The target is a DsrE family protein from Sulfoacidibacillus, and the sequence shown may be only one domain of it. DsrE family proteins are commonly linked to sulfur metabolism.

Target sequence: MGNTTNSKGKMGIMIVSKDEQRVKVALSLALHIQEAPEQDGVSHLEVYLFAEATDLIDHASDEIKQMISELISRGVMVGACKNLVDAYHVHEKAIALNLQVSGANATLGRWANEHYVTLSF

The binder is a nanobody, a single antibody domain that usually grips its target through three loops, CDR1, CDR2 and CDR3. Residues are numbered sequentially along each chain, not by an antibody scheme.

Starting design: QVQLVESGGSLVQPGGSLRLSCAASGRTSSTRTMGWFRQAPGKEREFVAAINWGNGYTNYADSAKGRFTLSRDNTKNTVYLQMNSLKPDDTAVYYCAAVARGSGGSPRGFKKYWGQGTQVTVSS

Folding the sequences together gives this model.
Amino acid sequence: MGNTTNSKGKMGIMIVSKDEQRVKVALSLALHIQEAPEQDGVSHLEVYLFAEATDLIDHASDEIKQMISELISRGVMVGACKNLVDAYHVHEKAIALNLQVSGANATLGRWANEHYVTLSF
Amino acid sequence: QVQLVESGGSLVQPGGSLRLSCAASGRTSSTRTMGWFRQAPGKEREFVAAINWGNGYTNYADSAKGRFTLSRDNTKNTVYLQMNSLKPDDTAVYYCAAVARGSGGSPRGFKKYWGQGTQVTVSS
């Protein structure tokens, strides 16, 4: 499949709030972007749970957990900060959701160095 | 509108390796994702690995990281799951899955399609 070289951007969506309506908007947007027609899509899409959104790993509604699981099954990286996962005591639940648990510095550094467009929710 | 055929499931000893294949046919030009799920007896179907068809990015379940590798052959609309260092806990029916546009004519009508499954048994 031939696309034009270097034509597509990269997007990182950082979710920092535990407000479920804002989180649903962010996750819905990520799913929509993943389903975009090839001419409108991005080459890389990542989602990262940070700050208070780490609480969602334990306390989110089934709908939010299902949206996270759906993104992951579609090949979207959904990550969470290791130190916060440990601090919230949600490591086993993060594993059960197949989240990529890693340092925030690694994710943010990659986004900066690889020129991701970033949105925060 | 997309048909998926898995192959490669077998009986293997612990520590062994297997390679599963999933070939997609039909209207494959709209495929966005292909990947693998598995279901052990008495358990819910669980995610194993998926590849984004557009950019090749691959995501793995924690249980698969470091042991399984998902790859694709764009010319054959086929994905492969190389499974190494197999453990008895890997015993399951492995299902290929794809996300692709459905037959309804809607510009945004993406659906999940499933293969029939291939049995992997890891036993001494």
């Amino acid at each position: 499949m031939g696309n034009t070289t270097n034509s597509k951007g990269k997007m990182g969506i950082m979710i920092v709030s535990k407000d479920e309506q804002r989180v649903k908007v962010a996750l819905s947007l990520a799913l929509h972007i993943q389903e975009a027609p090839e001419q409108d899509g991005v080459s890389h899409l990542e989602v990262y749970l940070f700050a208070e959104a780490t609480d969602l790993i334990d306390h989110a509604s089934d709908e939010i957990k299902q949206m996270i699981s759906e993104l992951i099954s579609r090949g979207v990286m959904v990550g969470a900060c290791k130190n916060l996962v440990d601090a919230y005591h949600v490591h086993e639940k993060a594993i059960a959701l197949n989240l990529q648990v890693s340092g925030a510095n690694a994710t943010l550094g990659r986004w900066a160095n690889e020129h991701y467009v970033t949105l925060s929710f | 509108q997309v048909q998926l055929v898995e192959s490669g499931g077998s009986l293997v000893q612990p520590g062994g390796s297997l390679r599963l294949s999933c070939a997609a046919s039909g209207r494959t030009s709209s495929t966005r994702t292909m990947g693998w799920f598995r279901q052990a007896p008495g358990k819910e179907r669980e995610f194993v690995a998926a590849i984004n068809w557009g950019n090749g990015y691959t995501n793995y379940a924690d249980s698969a990281k470091g042991r399984f590798t998902l790859s694709r052959d764009n010319t054959k609309n086929t994905v492969y799951l190389q499974m190494n260092s197999l453990k008895p806990d890997d015993t399951a029916v492995y299902y290929c899955a794809a996300v692709a546009r459905g037959s309804g004519g809607s510009p945004r009508g993406f659906k999940k399609y499933w293969g029939q499954g291939t049995q992997v048994t890891v036993s001494s």

The starting design had no dependable modelled position on the target, so none of its residues could be assigned a contact. Its CDR1 carried T31, R32 and T33. Its CDR2 included N52, W53, G54, N55, Y57 and N59, and its CDR3 was long and rich in glycine and positive charge. Everything reported here, structures and outcomes alike, was computed; no binding was measured. Each step below was compared with the working design, meaning the best design up to that point.

**Step 1: positions 33, 57 and 59**

The changes were T33->K in CDR1 plus Y57->L and N59->H in CDR2. Together they were predicted to weaken binding, and the starting design remained the working design. They brought in a positive charge, a greasy side chain in place of an aromatic one, and a ring in place of a small amide. Neither version had a reliable pose, so the contacts cannot explain the result or divide it among the three.

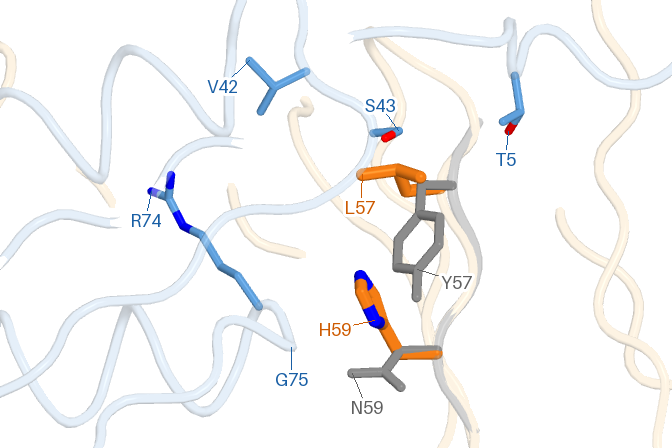
Close-up of Y57->L and N59->H near target residues T5, V42, S43, R74 and G75, with the old side chains in gray, the new ones in orange and the target in blue. Throughout, dashed lines are the polar contacts of just the one model drawn; the text counts only contacts that most of the models share.

**Step 2: positions 33, 52 and 57**

Here T33->S in CDR1 was combined with N52->Y and Y57->N in CDR2. Computed binding went up by a large margin, and all three changes were carried forward. A confident pose now appeared. The binder's S33 hydrogen-bonded to the backbone of target R74 and packed against that residue. Y52 lay against target Q34, H44, G75 and V76 and hydrogen-bonded to the backbone of V42, while N57 reached the backbone of G75. Small polar groups probably suit the exposed backbone here, but the three changes were not separated.

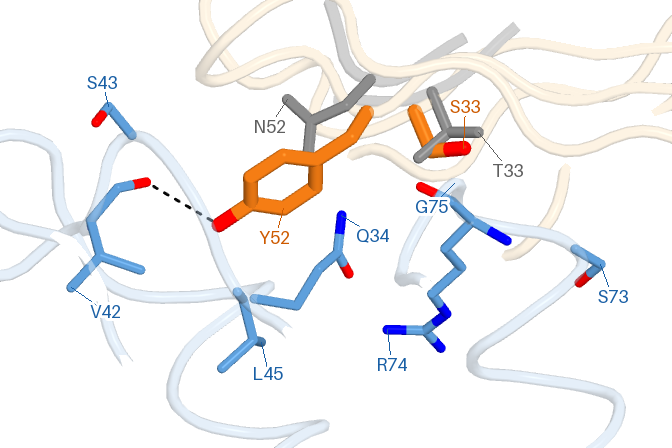
Close-up of T33->S and N52->Y with target residues Q34, V42, S43, L45, S73, R74 and G75.

**Step 3: position 101**

A single change, R101->L, replaced a charged CDR3 side chain with a greasy one. It was predicted to bind much worse, and the working design kept R101. The contacts do not explain this: R101 had no steady partner on the target, yet the confident pose vanished once it was replaced.

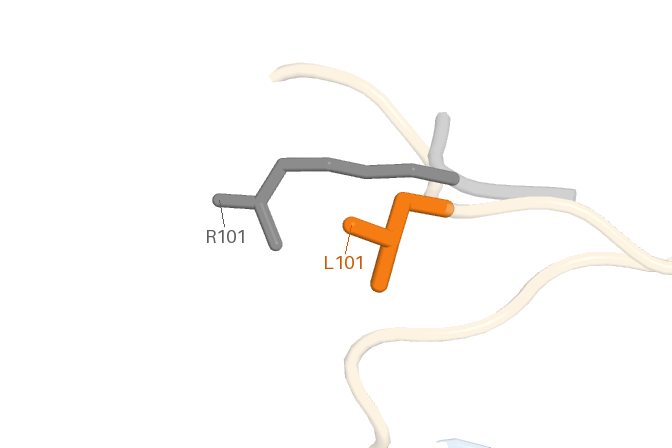
Close-up of R101->L, the variant laid onto the earlier design's pose, with no target residue close enough to be drawn.

**Step 4: positions 31, 54 and 112**

T31->I in CDR1, G54->R in CDR2 and K112->R in CDR3 were tried together. The set was predicted to be strongly harmful and was dropped. Beforehand, the binder's K112 formed a salt bridge with target E70 and a hydrogen bond to S73, G54 only grazed V42 and S43, and T31 had no steady contact. Afterwards none of the three had a trustworthy position. K112->R preserved the positive charge, so charge loss there is not the explanation, and the result cannot be pinned on any one change.

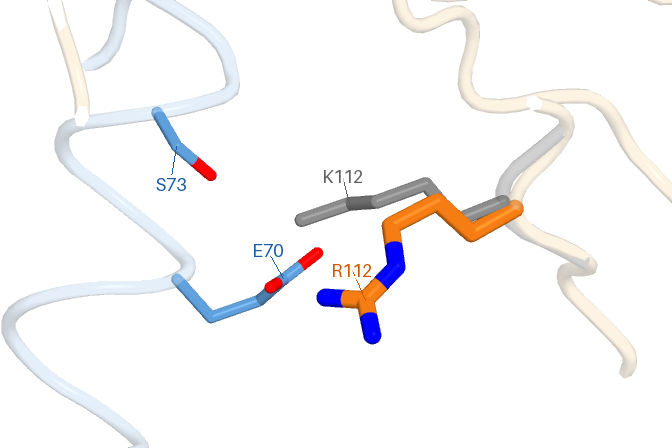
Close-up of K112->R, the variant laid onto the earlier design's pose, with target residues E70 and S73.

**Step 5: positions 52, 53 and 54**

Three neighbours in CDR2 changed: Y52->N, W53->L and G54->R. This combination was predicted to strengthen binding, and it became part of the working design. Position 52 returned to its original asparagine and gave up most of the tyrosine's contacts, keeping only packing on target G75. R54, by contrast, gained hydrogen bonds to the backbone of Q34 and A36. L53, like W53, had no steady contact. Nearby, the binder's R32 side chain gained a bond to the backbone of E35, while its own backbone lost one to Q34. S33 and N55 each lost a hydrogen bond as well. The long, charged arginine may have repaid those losses, though the changes were made together.

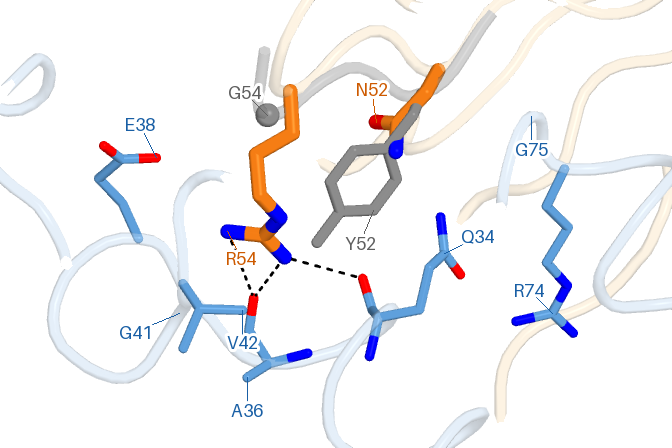
Close-up of Y52->N and G54->R with target residues Q34, A36, E38, G41, V42, R74 and G75.

**Step 6: positions 32, 57 and 110**

R32->F in CDR1, N57->S in CDR2 and F110->Y in CDR3 were combined. Computed binding went down sharply, so the working design was unchanged. R32 had packed on target Q34 and E35 and hydrogen-bonded to the backbone of E35 and A36. F32 still packed there, and on R74, but made no hydrogen bonds. S57 and Y110 kept contacts much like those of the residues they replaced, while K112 lost its bond to S73. Losing the arginine's charge and polarity beside acidic E35 is a plausible cause, not an isolated one.

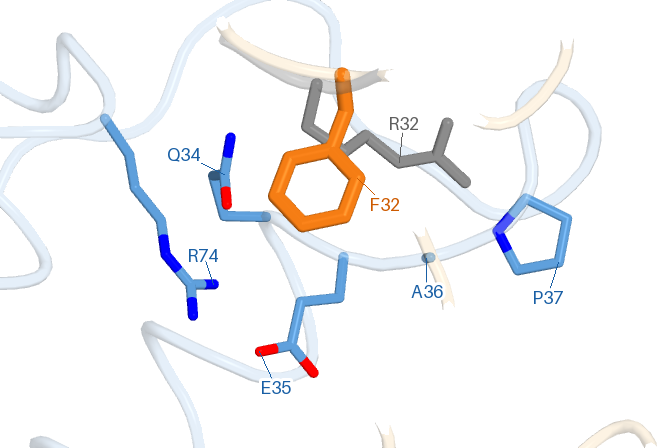
Close-up of R32->F with target residues Q34, E35, A36, P37 and R74.

**Step 7: position 112**

K112->R, part of the set in step 4, was now made alone. It was predicted to bind better, and R112 was carried forward. Both side chains formed a salt bridge with target E70 and a hydrogen bond to S73. The arginine also sat near R74, a like charge that should be mildly unfavourable. The listed contacts therefore do not show where the gain came from, although arginine can generally form more hydrogen bonds than lysine.

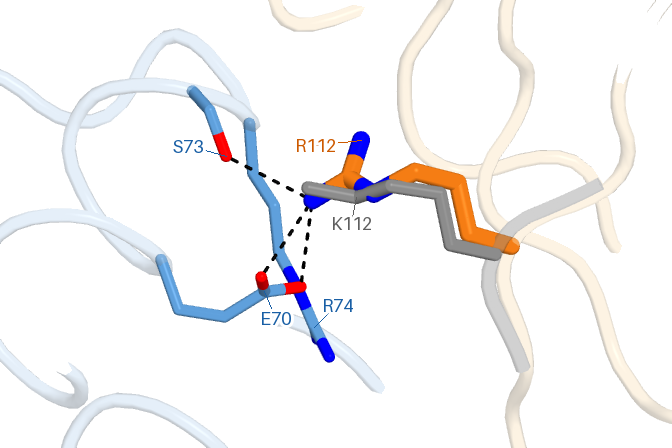
Close-up of K112->R with target residues E70, S73 and R74.

**Step 8: position 112 again**

R112->S put a short, uncharged side chain at the same place. This was predicted to weaken binding greatly, and R112 stayed. The confident pose disappeared, and with it the salt bridge to target E70 and the bond to S73. Serine probably fails because it has no positive charge to pair with E70.

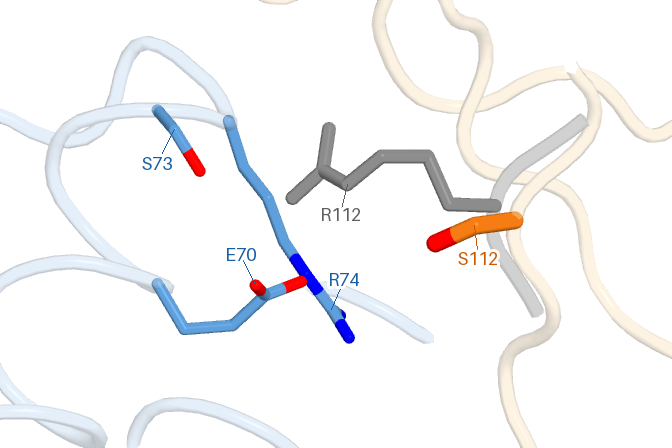
Close-up of R112->S, the variant laid onto the earlier design's pose, with target residues E70, S73 and R74.

**Step 9: positions 50, 51 and 54**

A50->T, I51->V and R54->G were made together in CDR2. They were predicted to bind far worse, and the working design kept its A50, I51 and R54. T50 gained a hydrogen bond to the backbone of target S73 but no longer packed on R74. G54 lost the arginine's bonds to the backbone of Q34 and A36. The whole pose shifted, and the binder's R32 lost its packing on Q34 and E35. Removing the long polar side chain at 54 may have contributed, but the three effects cannot be separated.

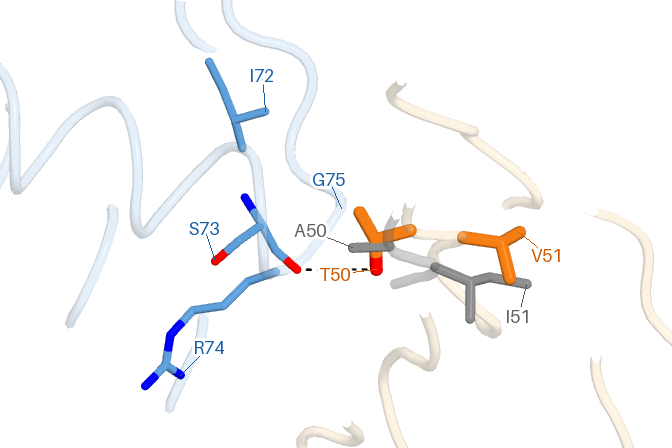
Close-up of A50->T and I51->V with target residues I72, S73, R74 and G75.

**Step 10: positions 55, 59 and 108**

The changes were N55->H and N59->S in CDR2 with R108->E in CDR3. As a set they were predicted to be severely harmful, and none was kept. N55 had hydrogen-bonded to the backbone of target S43 and packed on H44. N59 had bonded to the backbone of I72 and V76 and packed on I72 and G75. Their replacements held no steady contacts, and the pose moved. R108 had touched nothing steadily, before or after. The loss of the two asparagine amides fits the result, but the charge reversal at 108 cannot be excluded.

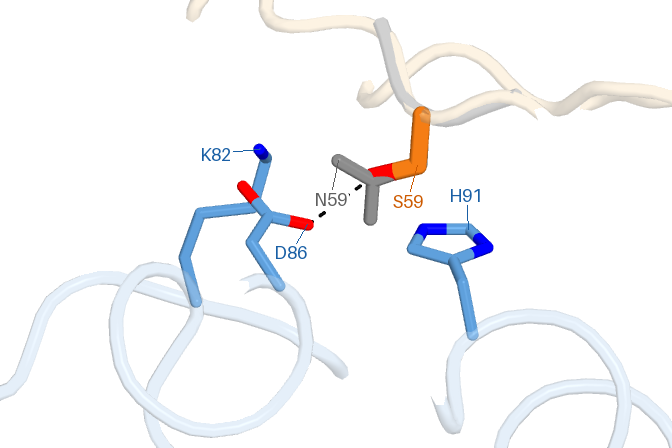
Close-up of N59->S, the old binder laid onto the new pose, with target residues K82, D86 and H91.

**Step 11: position 52**

N52->L was tried alone. Computed binding fell steeply, and N52 remained. The asparagine's only listed contact was packing on target G75, and with leucine no confident pose was left. Leucine is close to asparagine in size but cannot hydrogen-bond, so polarity probably matters here, even though no hydrogen bond was listed for N52.

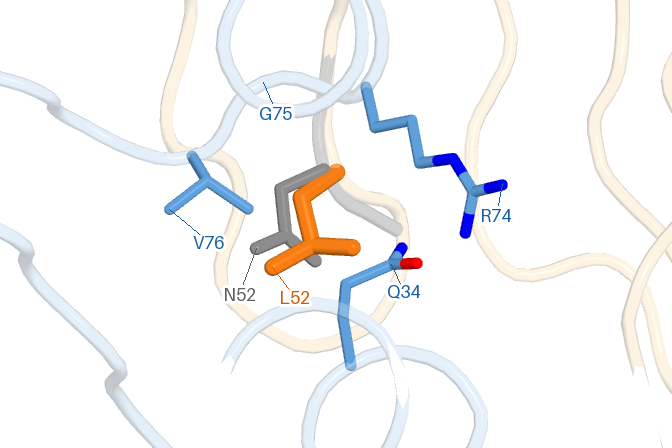
Close-up of N52->L, the variant laid onto the earlier design's pose, with target residues Q34, R74, G75 and V76.

**Step 12: position 54**

R54->Y, also a single change, was predicted to be harmful, though less drastically than the previous one. The working design kept R54. Tyrosine packed on target K8, V42 and S43, but the arginine's hydrogen bonds to the backbone of Q34 and A36 were gone, as was the packing of the binder's R32 on E35. The new aromatic packing apparently did not make up for the lost polar contacts.

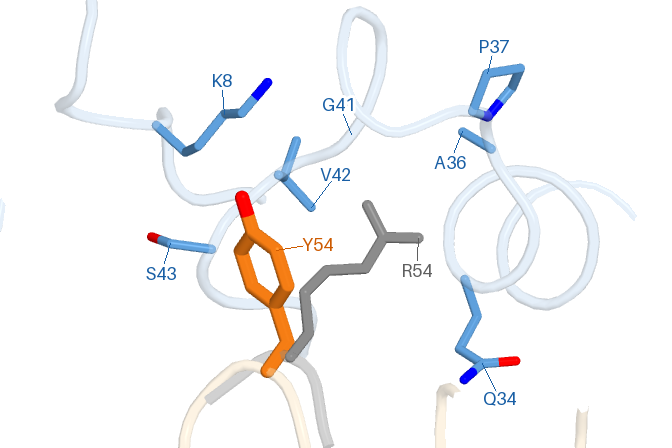
Close-up of R54->Y with target residues K8, Q34, A36, P37, G41, V42 and S43.

**Step 13: positions 33, 54 and 59**

S33->N, R54->L and N59->F were combined. The trio was predicted to bind much worse and was set aside. It replaced S33, which packed on target R74; R54, which bonded to the backbone of Q34 and A36; and N59, which bonded to the backbone of I72 and V76. No reliable pose survived. Leucine and phenylalanine cannot replace side-chain hydrogen bonds, a likely part of the loss, but the share due to each change is unknown.

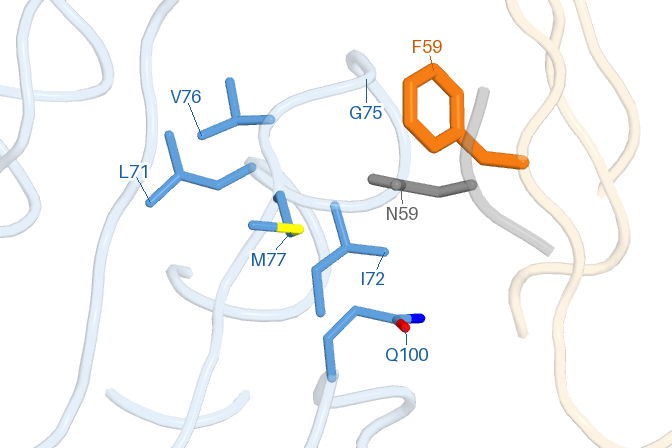
Close-up of N59->F with target residues L71, I72, G75, V76, M77 and Q100.

**Step 14: positions 55, 57 and 112**

N55->M, N57->F and R112->V replaced three polar side chains with greasy ones. Binding was predicted to weaken greatly, and the working design stood. At stake were N55's bond to the backbone of target S43, N57's bond to the backbone of G75, and R112's salt bridge with E70. None could be placed confidently afterwards. Valine's lack of charge probably hurt, as serine's did at 112, but the two asparagine changes may have hurt too.

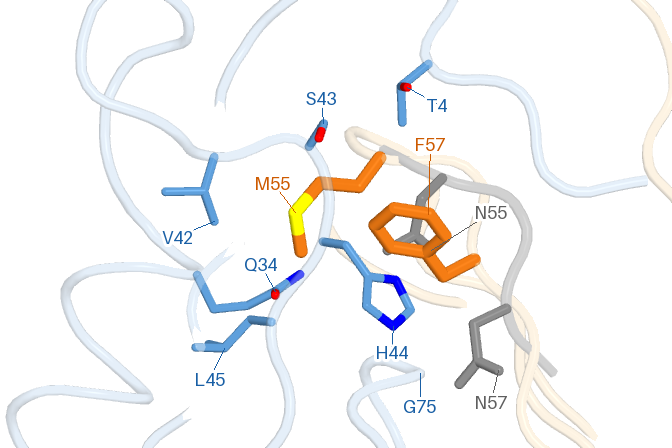
Close-up of N55->M and N57->F with target residues T4, Q34, V42, S43, H44, L45 and G75.

**Step 15: positions 32, 52 and 99**

R32->T in CDR1, N52->K in CDR2 and V99->T in CDR3 were made together. Computed binding dropped heavily, so all three were discarded. R32 had hydrogen-bonded to the backbone of target Q34, E35 and A36. N52 had packed on G75 and V99 on R74. The pose was no longer dependable. Threonine is too short and uncharged to stand in for arginine, which may account for some of the loss.

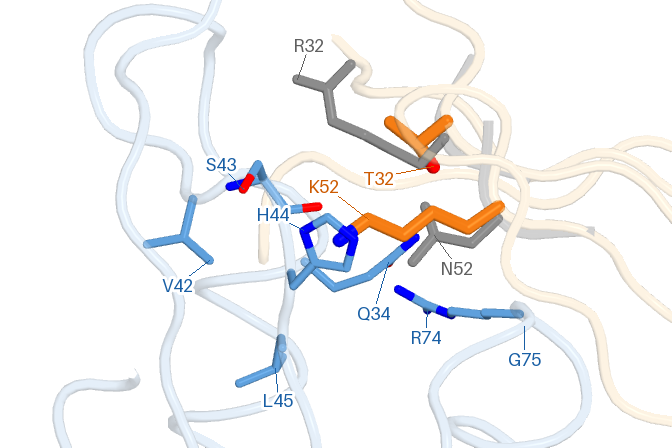
Close-up of R32->T and N52->K with target residues Q34, V42, S43, H44, L45, R74 and G75, the variant laid onto the earlier design's pose.

**Step 16: positions 33, 55 and 112**

S33->K, N55->I and R112->K formed the next set. It was predicted to be strongly harmful, and the working design did not change. S33 had packed on target R74, and N55 had bonded to the backbone of S43 and packed on H44. Lysine at 112 had supported a confident pose before step 7, so that change alone seems unlikely to explain so large a drop. A second positive charge facing R74 from position 33 is one possible cause, and the loss of N55's amide is another.

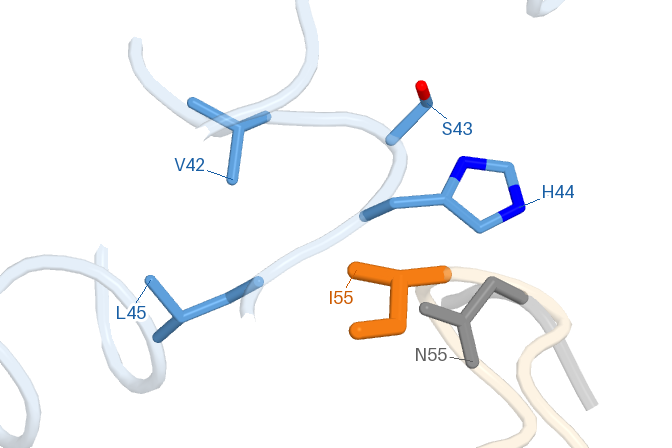
Close-up of N55->I with target residues V42, S43, H44 and L45.

**Step 17: position 108**

R108->Q removed a positive charge from CDR3. It was predicted to be harmless, with binding about the same, and R108 was retained. Neither side chain had a steady contact with the target, which fits the lack of effect.

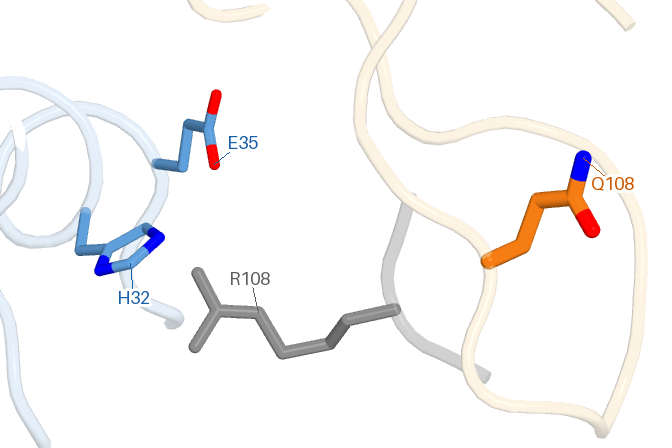
Close-up of R108->Q with target residues H32 and E35.

**Step 18: position 108 again**

R108->T, shorter and also uncharged, left predicted binding essentially unchanged, and the working design kept its arginine. Again there was no steady contact before or after, so this side chain appears to contribute little.

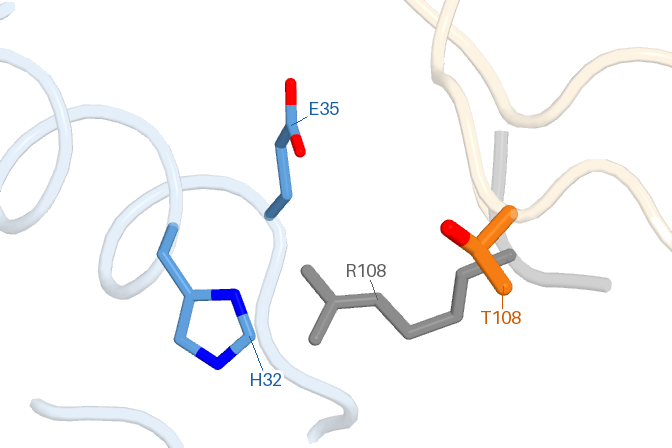
Close-up of R108->T with target residues H32 and E35.

**The final design and what the target wants**

The best design overall was the one reached at step 7. It differs from the start by T33->S, W53->L, G54->R, Y57->N and K112->R, and it is predicted to bind far better.

Final design: QVQLVESGGSLVQPGGSLRLSCAASGRTSSTRSMGWFRQAPGKEREFVAAINLRNGNTNYADSAKGRFTLSRDNTKNTVYLQMNSLKPDDTAVYYCAAVARGSGGSPRGFKRYWGQGTQVTVSS

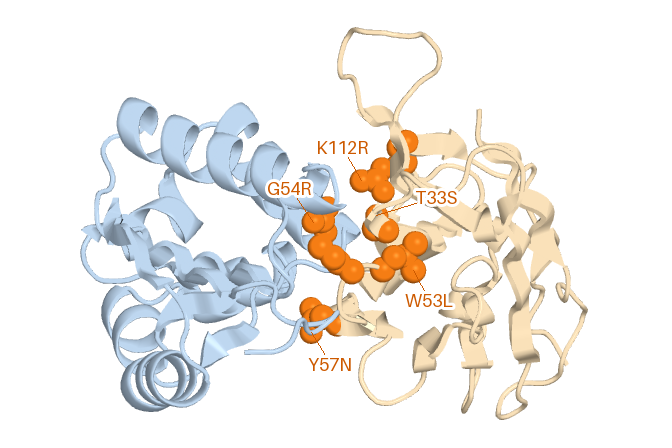
The whole final complex, with the target in pale blue, the binder in pale orange and the side chains that differ from the start as orange spheres.

The predictions favor a binder that meets this target's exposed backbone with polar side chains and its acidic E70 with a positive charge. The clearest position is 112: arginine was predicted to beat lysine, and serine alone was strongly harmful, so a long positive side chain is needed there. At 54, arginine reaches the backbone of target Q34 and A36, and tyrosine alone was predicted to be worse. At 52, asparagine suits the working design and leucine does not, although tyrosine served in an earlier version.

Other positions carry more doubt, because their changes were tested only in groups. R32 appears valuable for its bonds to the backbone of target Q34, E35 and A36. Asparagines at 55, 57 and 59 hydrogen-bond to the backbone of S43, G75, and I72 with V76, and every set that replaced one of them in the posed design was predicted to be far worse. A small serine at 33 fits beside target R74, where added positive charge looks risky. Around these, A50, V99 and F110 add packing that is best left alone.

Lack of contact is not proof of freedom. Position 108 accepted glutamine and threonine, but R101, equally without a steady partner, was predicted to be essential for reasons the contacts do not reveal. The predictions favor avoiding greasy replacements at the polar CDR2 positions, keeping the positive charge at 112, and testing changes singly where the cause of a loss is still unclear.